The target is a DUF3244 domain-containing protein from Bacteroidales.

Target sequence: MFLSFLACGELVAANEISREVKIKIVILGGDRPRPRSEQSWDIVAAELNGNLLFINFYETVGKVTITVKNSYGQIVCSHPCDTTFEPVVIMNVPVDKDNYTINIIGDQIEAYGEYYL

Starting nanobody, numbered sequentially along the chain: QVQLQESGGGLVQAGDSLRLSCTTSGSTFSLYSMGWFRQAPGEEREFGASISYLGSTDYADSVKGRFTISRDNAKNTVYLQMNSLKAEDTAVYYCAAILGPPPPREDRYRYWGQGTQVTVSS

All structures and binding outcomes here come from prediction; none has been measured.

## Design 1: positions 101 and 105

Problem: What does P101→N + R105→D do in the binder's CDR3?

Solution: It is predicted to weaken binding sharply, leaving no reliable pose. Binder P101 lies against target E47 and F54, while R105 touches target W41 and forms a salt bridge with D42. Aspartate would face a like charge there, though either change could be responsible. The starting sequence remains the incumbent.

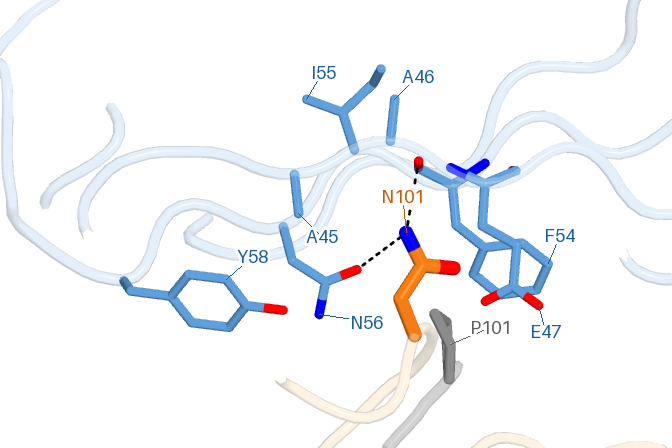
P101→N near target E47, F54 and N56, with the old side chain gray, the new one orange and target residues blue. These views use one predicted model apiece and draw its polar contacts as dashes; some don't hold up in repeat predictions, and the text doesn't count them.

## Design 2: positions 99 and 100

Problem: How does L99→T + G100→A fare in CDR3?

Solution: The pair is predicted to diminish binding greatly and is dropped. Binder L99 rests on target V88 and hydrogen-bonds through its backbone to N56, and G100 grazes target F54. The new complex cannot be modelled with confidence, but threonine offers less nonpolar surface and alanine may crowd the loop.

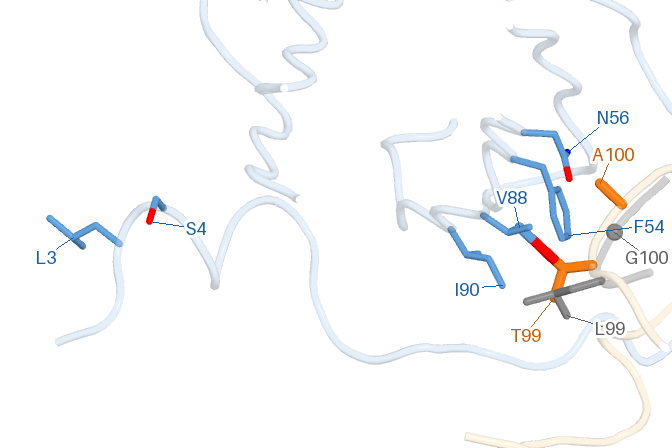
L99→T + G100→A beside target F54, N56 and V88.

## Design 3: positions 30 and 110

Problem: What comes of S30→Y + R110→K, in CDR1 and CDR3?

Solution: This design is predicted to weaken binding, so the incumbent stays. Binder Y30 reaches target A14, I17 and the V12 backbone, where serine had no lasting contact. However, K110 loses arginine's hydrogen bond to the target F57 backbone and only brushes P87, which may outweigh the gain.

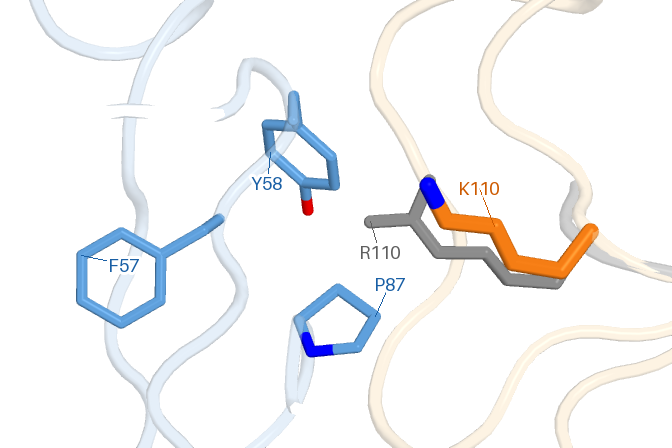
R110→K near target F57, Y58 and P87.

## Design 4: positions 26, 27 and 53

Problem: What is the effect of G26→R + S27→D + Y53→H, across CDR1 and CDR2?

Solution: The changes are predicted to diminish binding severely and are discarded, with no dependable pose emerging. Binder G26 and S27 have little or no target contact, whereas Y53 hydrogen-bonds to target E47 and covers N49 and F54. Histidine's smaller, more polar ring may cover that patch poorly.

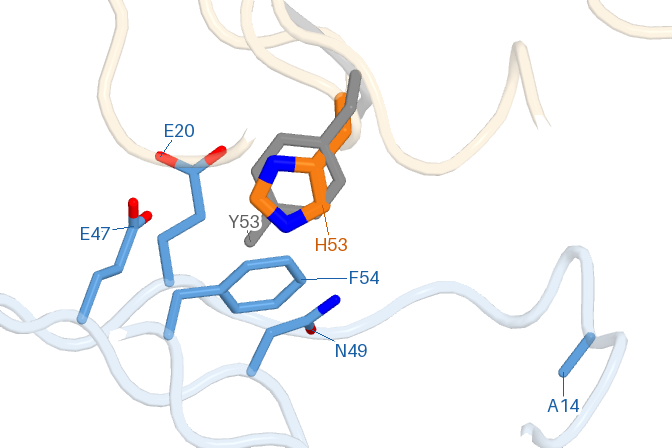
Y53→H beside target E47, N49 and F54.

## Design 5: positions 54 and 101

Problem: What follows from L54→G + P101→V, in CDR2 and CDR3?

Solution: The pair is predicted to boost binding and becomes the incumbent. Unlike proline, valine has a backbone NH to donate, and binder V101 makes backbone hydrogen bonds with target N56 and Y58 while still touching E47. Binder G54 trades leucine's contacts with target E20 and N49 for a backbone hydrogen bond to E20, which binder S52 and Y53 now also engage. These gains plausibly outweigh the loss of binder R105's contact with target W41 and R110's bond to target F57.

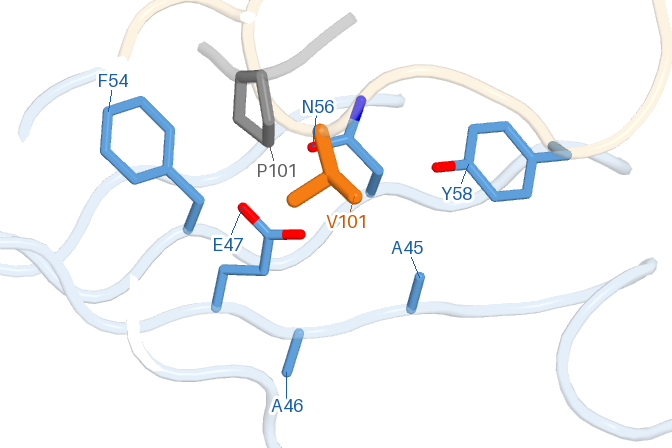
P101→V alongside target E47, N56 and Y58.

## Design 6: positions 28, 56 and 98

Problem: How does T28→V + S56→T + I98→M, one change per CDR, turn out?

Solution: It is predicted to weaken binding greatly and is not kept. In the incumbent, binder T28 touches target F2, S56 hydrogen-bonds to target E20, and I98 leans on target Y58. The changes are chemically mild, and with no trustworthy new pose, the contacts do not explain the drop.

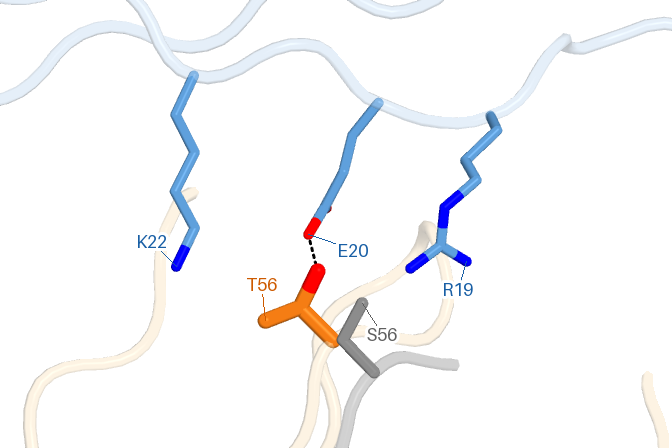
S56→T near target R19, E20 and K22.

## Design 7: positions 31 and 110

Problem: What does L31→Y + R110→K do, in CDR1 and CDR3?

Solution: The combination is predicted to diminish binding, and design 5 stays the incumbent. The larger binder Y31 reaches target L52 as well as F54, while K110 loses arginine's faint contact with target P87. Binder Y53 and G54 also let go of target E20, and this loosening of CDR2 may be the cost.

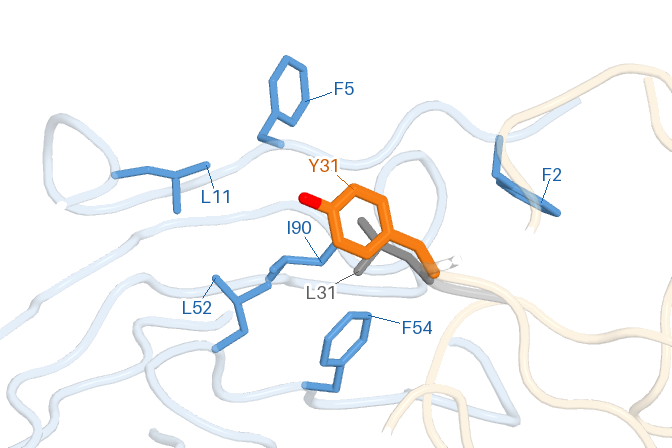
L31→Y among target L52, F54 and I90.

## Design 8: positions 52, 53 and 99

Problem: What happens with S52→T + Y53→Q + L99→A, in CDR2 and CDR3?

Solution: The trio is predicted to weaken binding heavily and is set aside. Binder T52 keeps the hydrogen bond to target E20, but Q53 merely skims target E47, N49 and F54. Binder A99 retains its backbone bond to target N56 yet loses leucine's contacts with F5, V88 and I90. Less buried nonpolar surface is a likely cause.

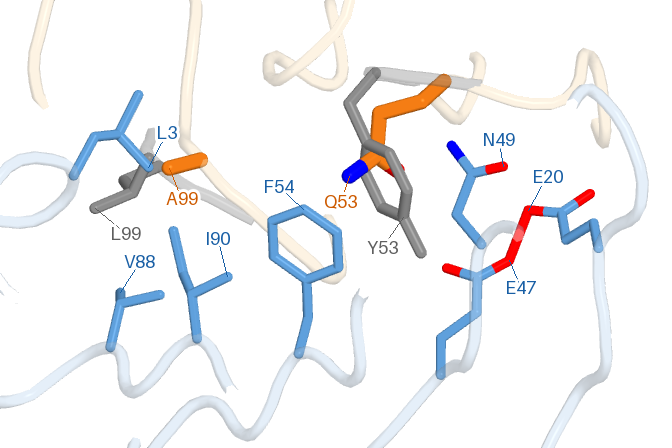
Y53→Q + L99→A with target E47, F54, V88 and I90.

## Design 9: positions 28, 53 and 103

Problem: Where does T28→I + Y53→K + P103→L lead, across the CDRs?

Solution: It is predicted to diminish binding sharply, yields no credible pose and is dropped. Binder T28 and P103 had touched target F2 and Y58, respectively. Lysine at 53 might complement target E20 and E47, but it lacks a broad face to set against F54, and losing proline may slacken CDR3.

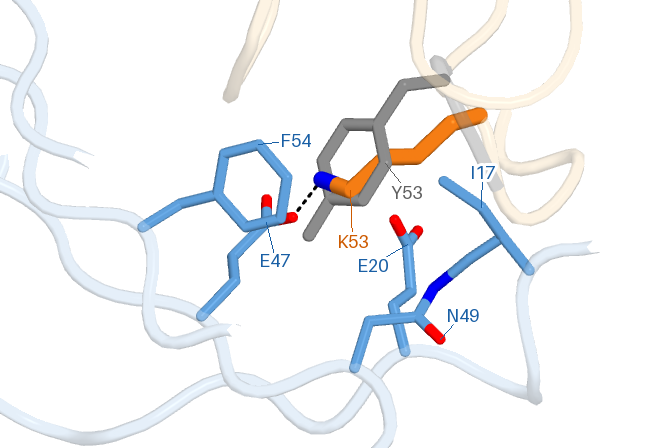
Y53→K near target E20, E47 and F54.

## Design 10: positions 53 and 101

Problem: How does Y53→Q + V101→I fare, in CDR2 and CDR3?

Solution: This pair is predicted to weaken binding, so the incumbent holds. Binder Q53 hydrogen-bonds to target N49 and touches F54 but gives up E20 and E47. Binder I101 keeps its backbone bonds and spreads onto target A45, A46 and F54. Meanwhile binder I98 and P102 lose target Y58 and P104 loses target W41, suggesting that CDR3 sits less well.

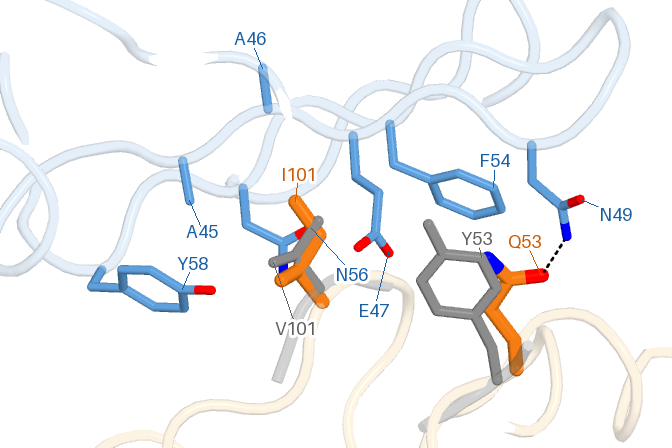
V101→I + Y53→Q against target A45, E47, N49 and F54.

## Design 11: positions 53 and 101

Problem: What about Y53→R + V101→A at the same sites?

Solution: These changes are predicted to diminish binding greatly and are not retained. No placement is reliable. Arginine would put a flexible, charged group by target F54, and alanine would offer less surface to the target strand residues E47 and N56; either could matter.

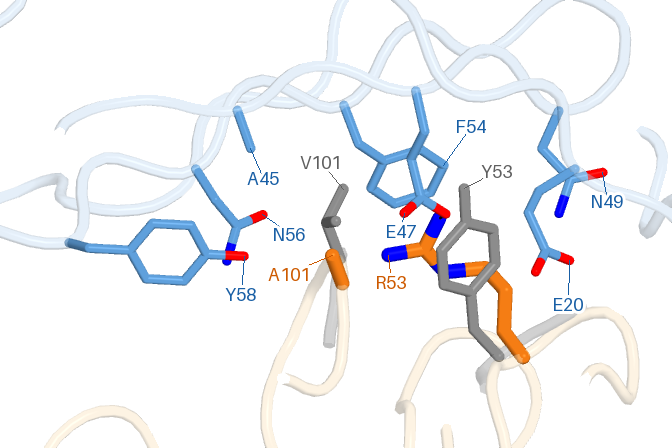
Y53→R + V101→A near target E47, F54 and N56.

## Design 12: positions 31 and 102

Problem: What results from L31→Y + P102→L, in CDR1 and CDR3?

Solution: The design is predicted to strengthen binding and takes over as the incumbent. Binder Y31 again adds target L52 to its contact with F54, and L102 preserves proline's backbone hydrogen bond to target Y58. Since L31→Y also appears in design 7, its partner change evidently matters. Leucine may let CDR3 settle more easily, though the contacts do not show this.

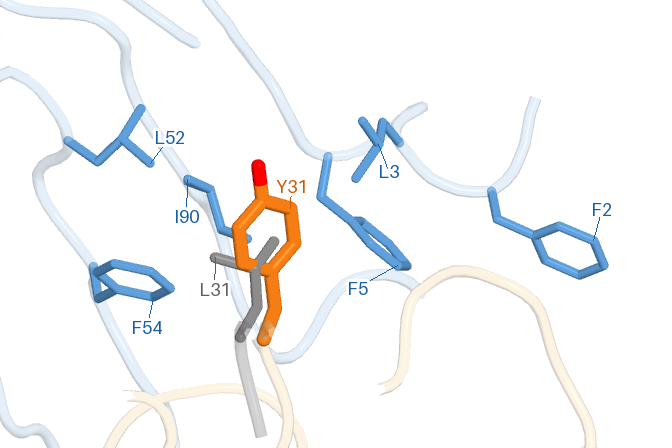
L31→Y beside target F5, L52 and F54.

## Design 13: positions 101, 102 and 108

Problem: What does V101→T + L102→H + R108→I do to CDR3?

Solution: It is predicted to weaken binding severely and is discarded, with the pose left uncertain. Isoleucine cannot reproduce binder R108's salt bridge to target E59. Threonine adds polarity where binder V101 meets target A45, and histidine replaces L102, whose backbone bonds to target Y58. Their separate effects are unknown.

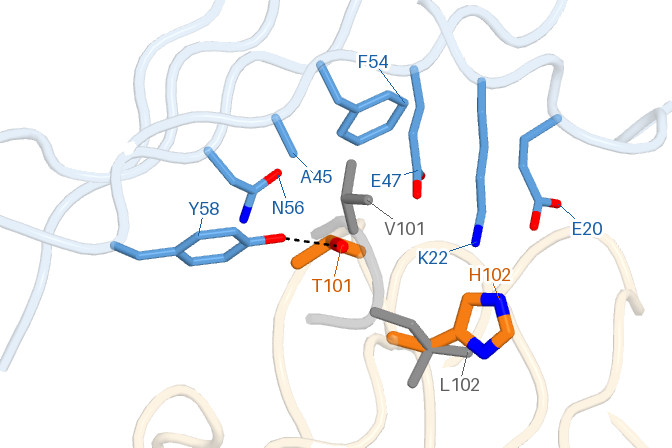
V101→T + L102→H near target A45, N56 and Y58.

## Design 14: positions 31 and 53

Problem: How does Y31→L + Y53→L turn out, in CDR1 and CDR2?

Solution: Binding is predicted to stay about level, and design 12 remains the incumbent. Binder L31 loses target L52, and L53 loses target E20 and E47, including the hydrogen bond. Both still touch target F54, which binder V101 now reaches too. Nonpolar cover of F54 may therefore matter more than tyrosine's hydroxyl.

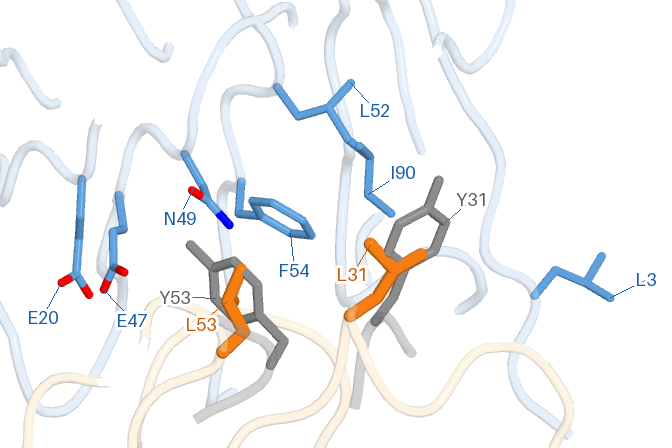
Y53→L + Y31→L around target N49, L52 and F54.

## Design 15: positions 54 and 98

Problem: What comes of G54→F + I98→G, in CDR2 and CDR3?

Solution: The pair is predicted to diminish binding drastically and is dropped, having no convincing pose. Phenylalanine adds bulk where binder G54 bonds through its backbone to target E20, and glycine removes the I98 side chain that meets target Y58.

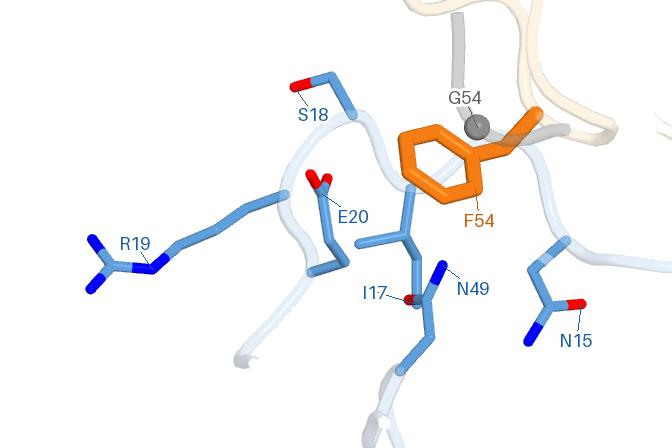
G54→F near target S18, E20 and N49.

## Design 16: positions 54 and 99

Problem: What happens with G54→F + L99→R, again in CDR2 and CDR3?

Solution: This is predicted to weaken binding greatly, so the incumbent stands. Binder F54 touches target E20 and E47, but the hydrogen bonds from binder positions 52, 54 and 56 to E20 vanish, suggesting that the ring displaces CDR2. Binder R99 keeps leucine's contacts with target N56 and V88, though it brings charge to a nonpolar patch.

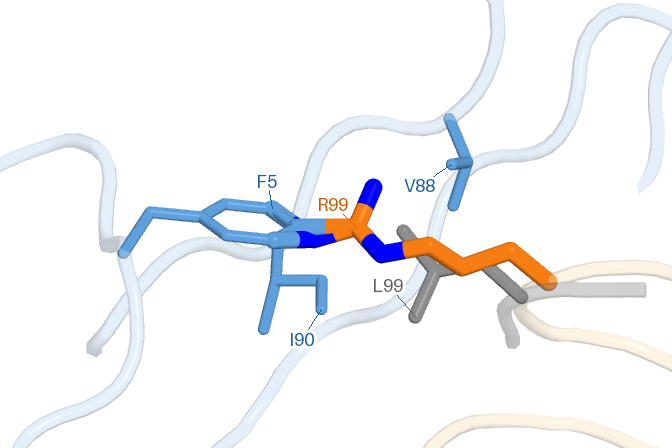
L99→R beside target F5, V88 and I90.

## Design 17: positions 103, 105 and 108

Problem: What is the effect of P103→I + R105→K + R108→K in CDR3?

Solution: The changes are predicted to diminish binding steeply and are not kept; the pose is unresolved. Binder P103 and R108 lie against target Y58, while R105 and R108 form salt bridges with target D42 and E59, respectively. Lysine keeps the charge, so arginine's flat, hydrogen-bonding tip or proline's rigidity may be what is missed.

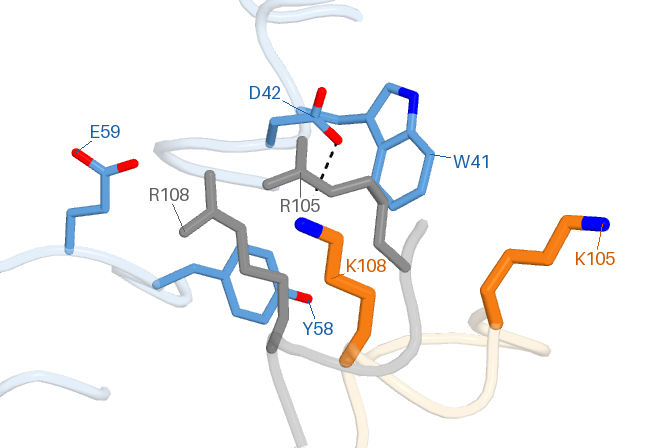
R108→K + R105→K near target D42, Y58 and E59.

## Design 18: positions 28, 55 and 104

Problem: How does T28→N + G55→K + P104→N fare, across the CDRs?

Solution: It is predicted to boost binding and becomes the incumbent. Binder N28 has only slight contact with target L3, and K55, like glycine, just grazes target E20. Binder N104 gives up proline's contacts with target D42 and Y58 and brushes W41. Binder R108 gains a hydrogen bond to the target Y58 backbone, while R105 loses its salt bridge to target D42. Lysine may suit the acidic surroundings, but the contacts do not clearly explain the gain.

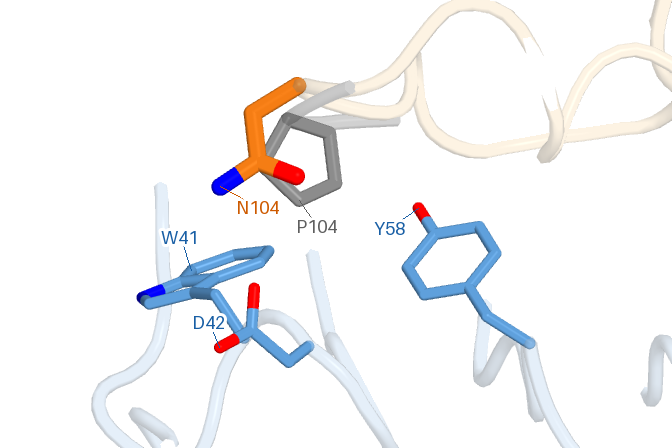
P104→N near target W41, D42 and Y58.

## Design 19: positions 54, 99 and 100

Problem: What does G54→R + L99→Y + G100→H do, in CDR2 and CDR3?

Solution: It is predicted to weaken binding sharply and is dropped, with no dependable pose. Binder G54 skirts target S18 to E20, L99 rests on target F5 and V88, and G100 lies close to target F54 and N56. Every replacement is larger, so crowding is plausible.

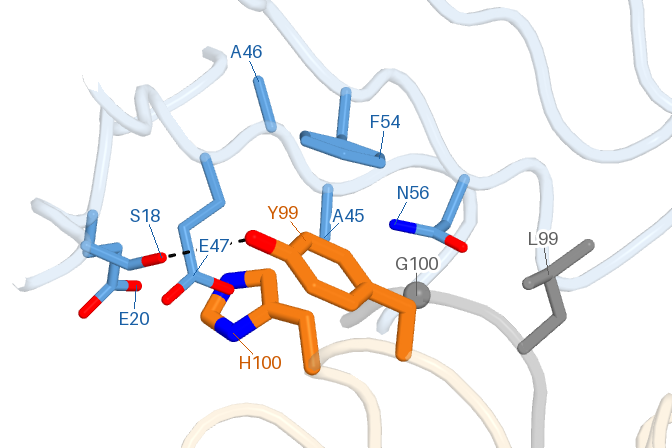
L99→Y + G100→H near target E47, F54 and N56.

## What the target wants

Design 18 is the best overall, carrying T28→N + L31→Y + L54→G + G55→K + P101→V + P102→L + P104→N. It has a confidently modelled interface and is predicted to bind far more strongly than the start.

Final sequence: QVQLQESGGGLVQAGDSLRLSCTTSGSNFSYYSMGWFRQAPGEEREFGASISYGKSTDYADSVKGRFTISRDNAKNTVYLQMNSLKAEDTAVYYCAAILGVLPNREDRYRYWGQGTQVTVSS

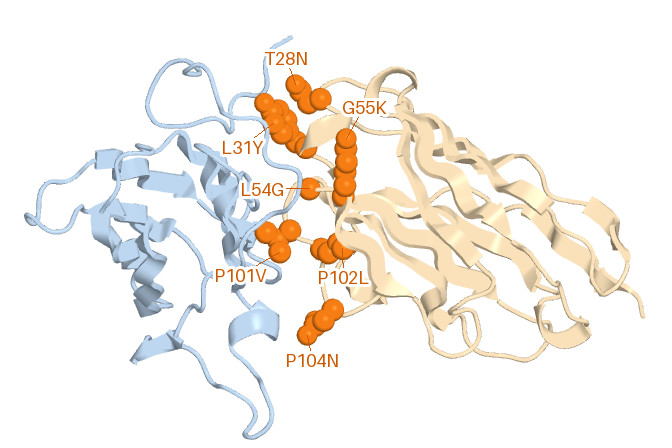
The whole final complex, with the target pale blue, the binder pale orange and side chains that differ from the start as orange spheres.

The predictions favor a CDR3 whose backbone bonds to target N56 and Y58 through binder positions 99, 101 and 102. Around it, they favor leucine at 99 for target F5 and V88, valine at 101 for A45, I98 and P103 against Y58, and arginine at 108 for E59 and the D42 and Y58 backbones.

They also favor tyrosine at binder positions 31 and 53 over target F54, with leucines at both doing about as well. Near target E20, they favor hydrogen-bonding serines at 52 and 56 and glycine at 54.

Because changes come in groups, the cautions are tentative. The predictions argue against histidine, glutamine, lysine or arginine at binder position 53, bulk at 54 or 100, replacing L99 or R108, and lysine at 110.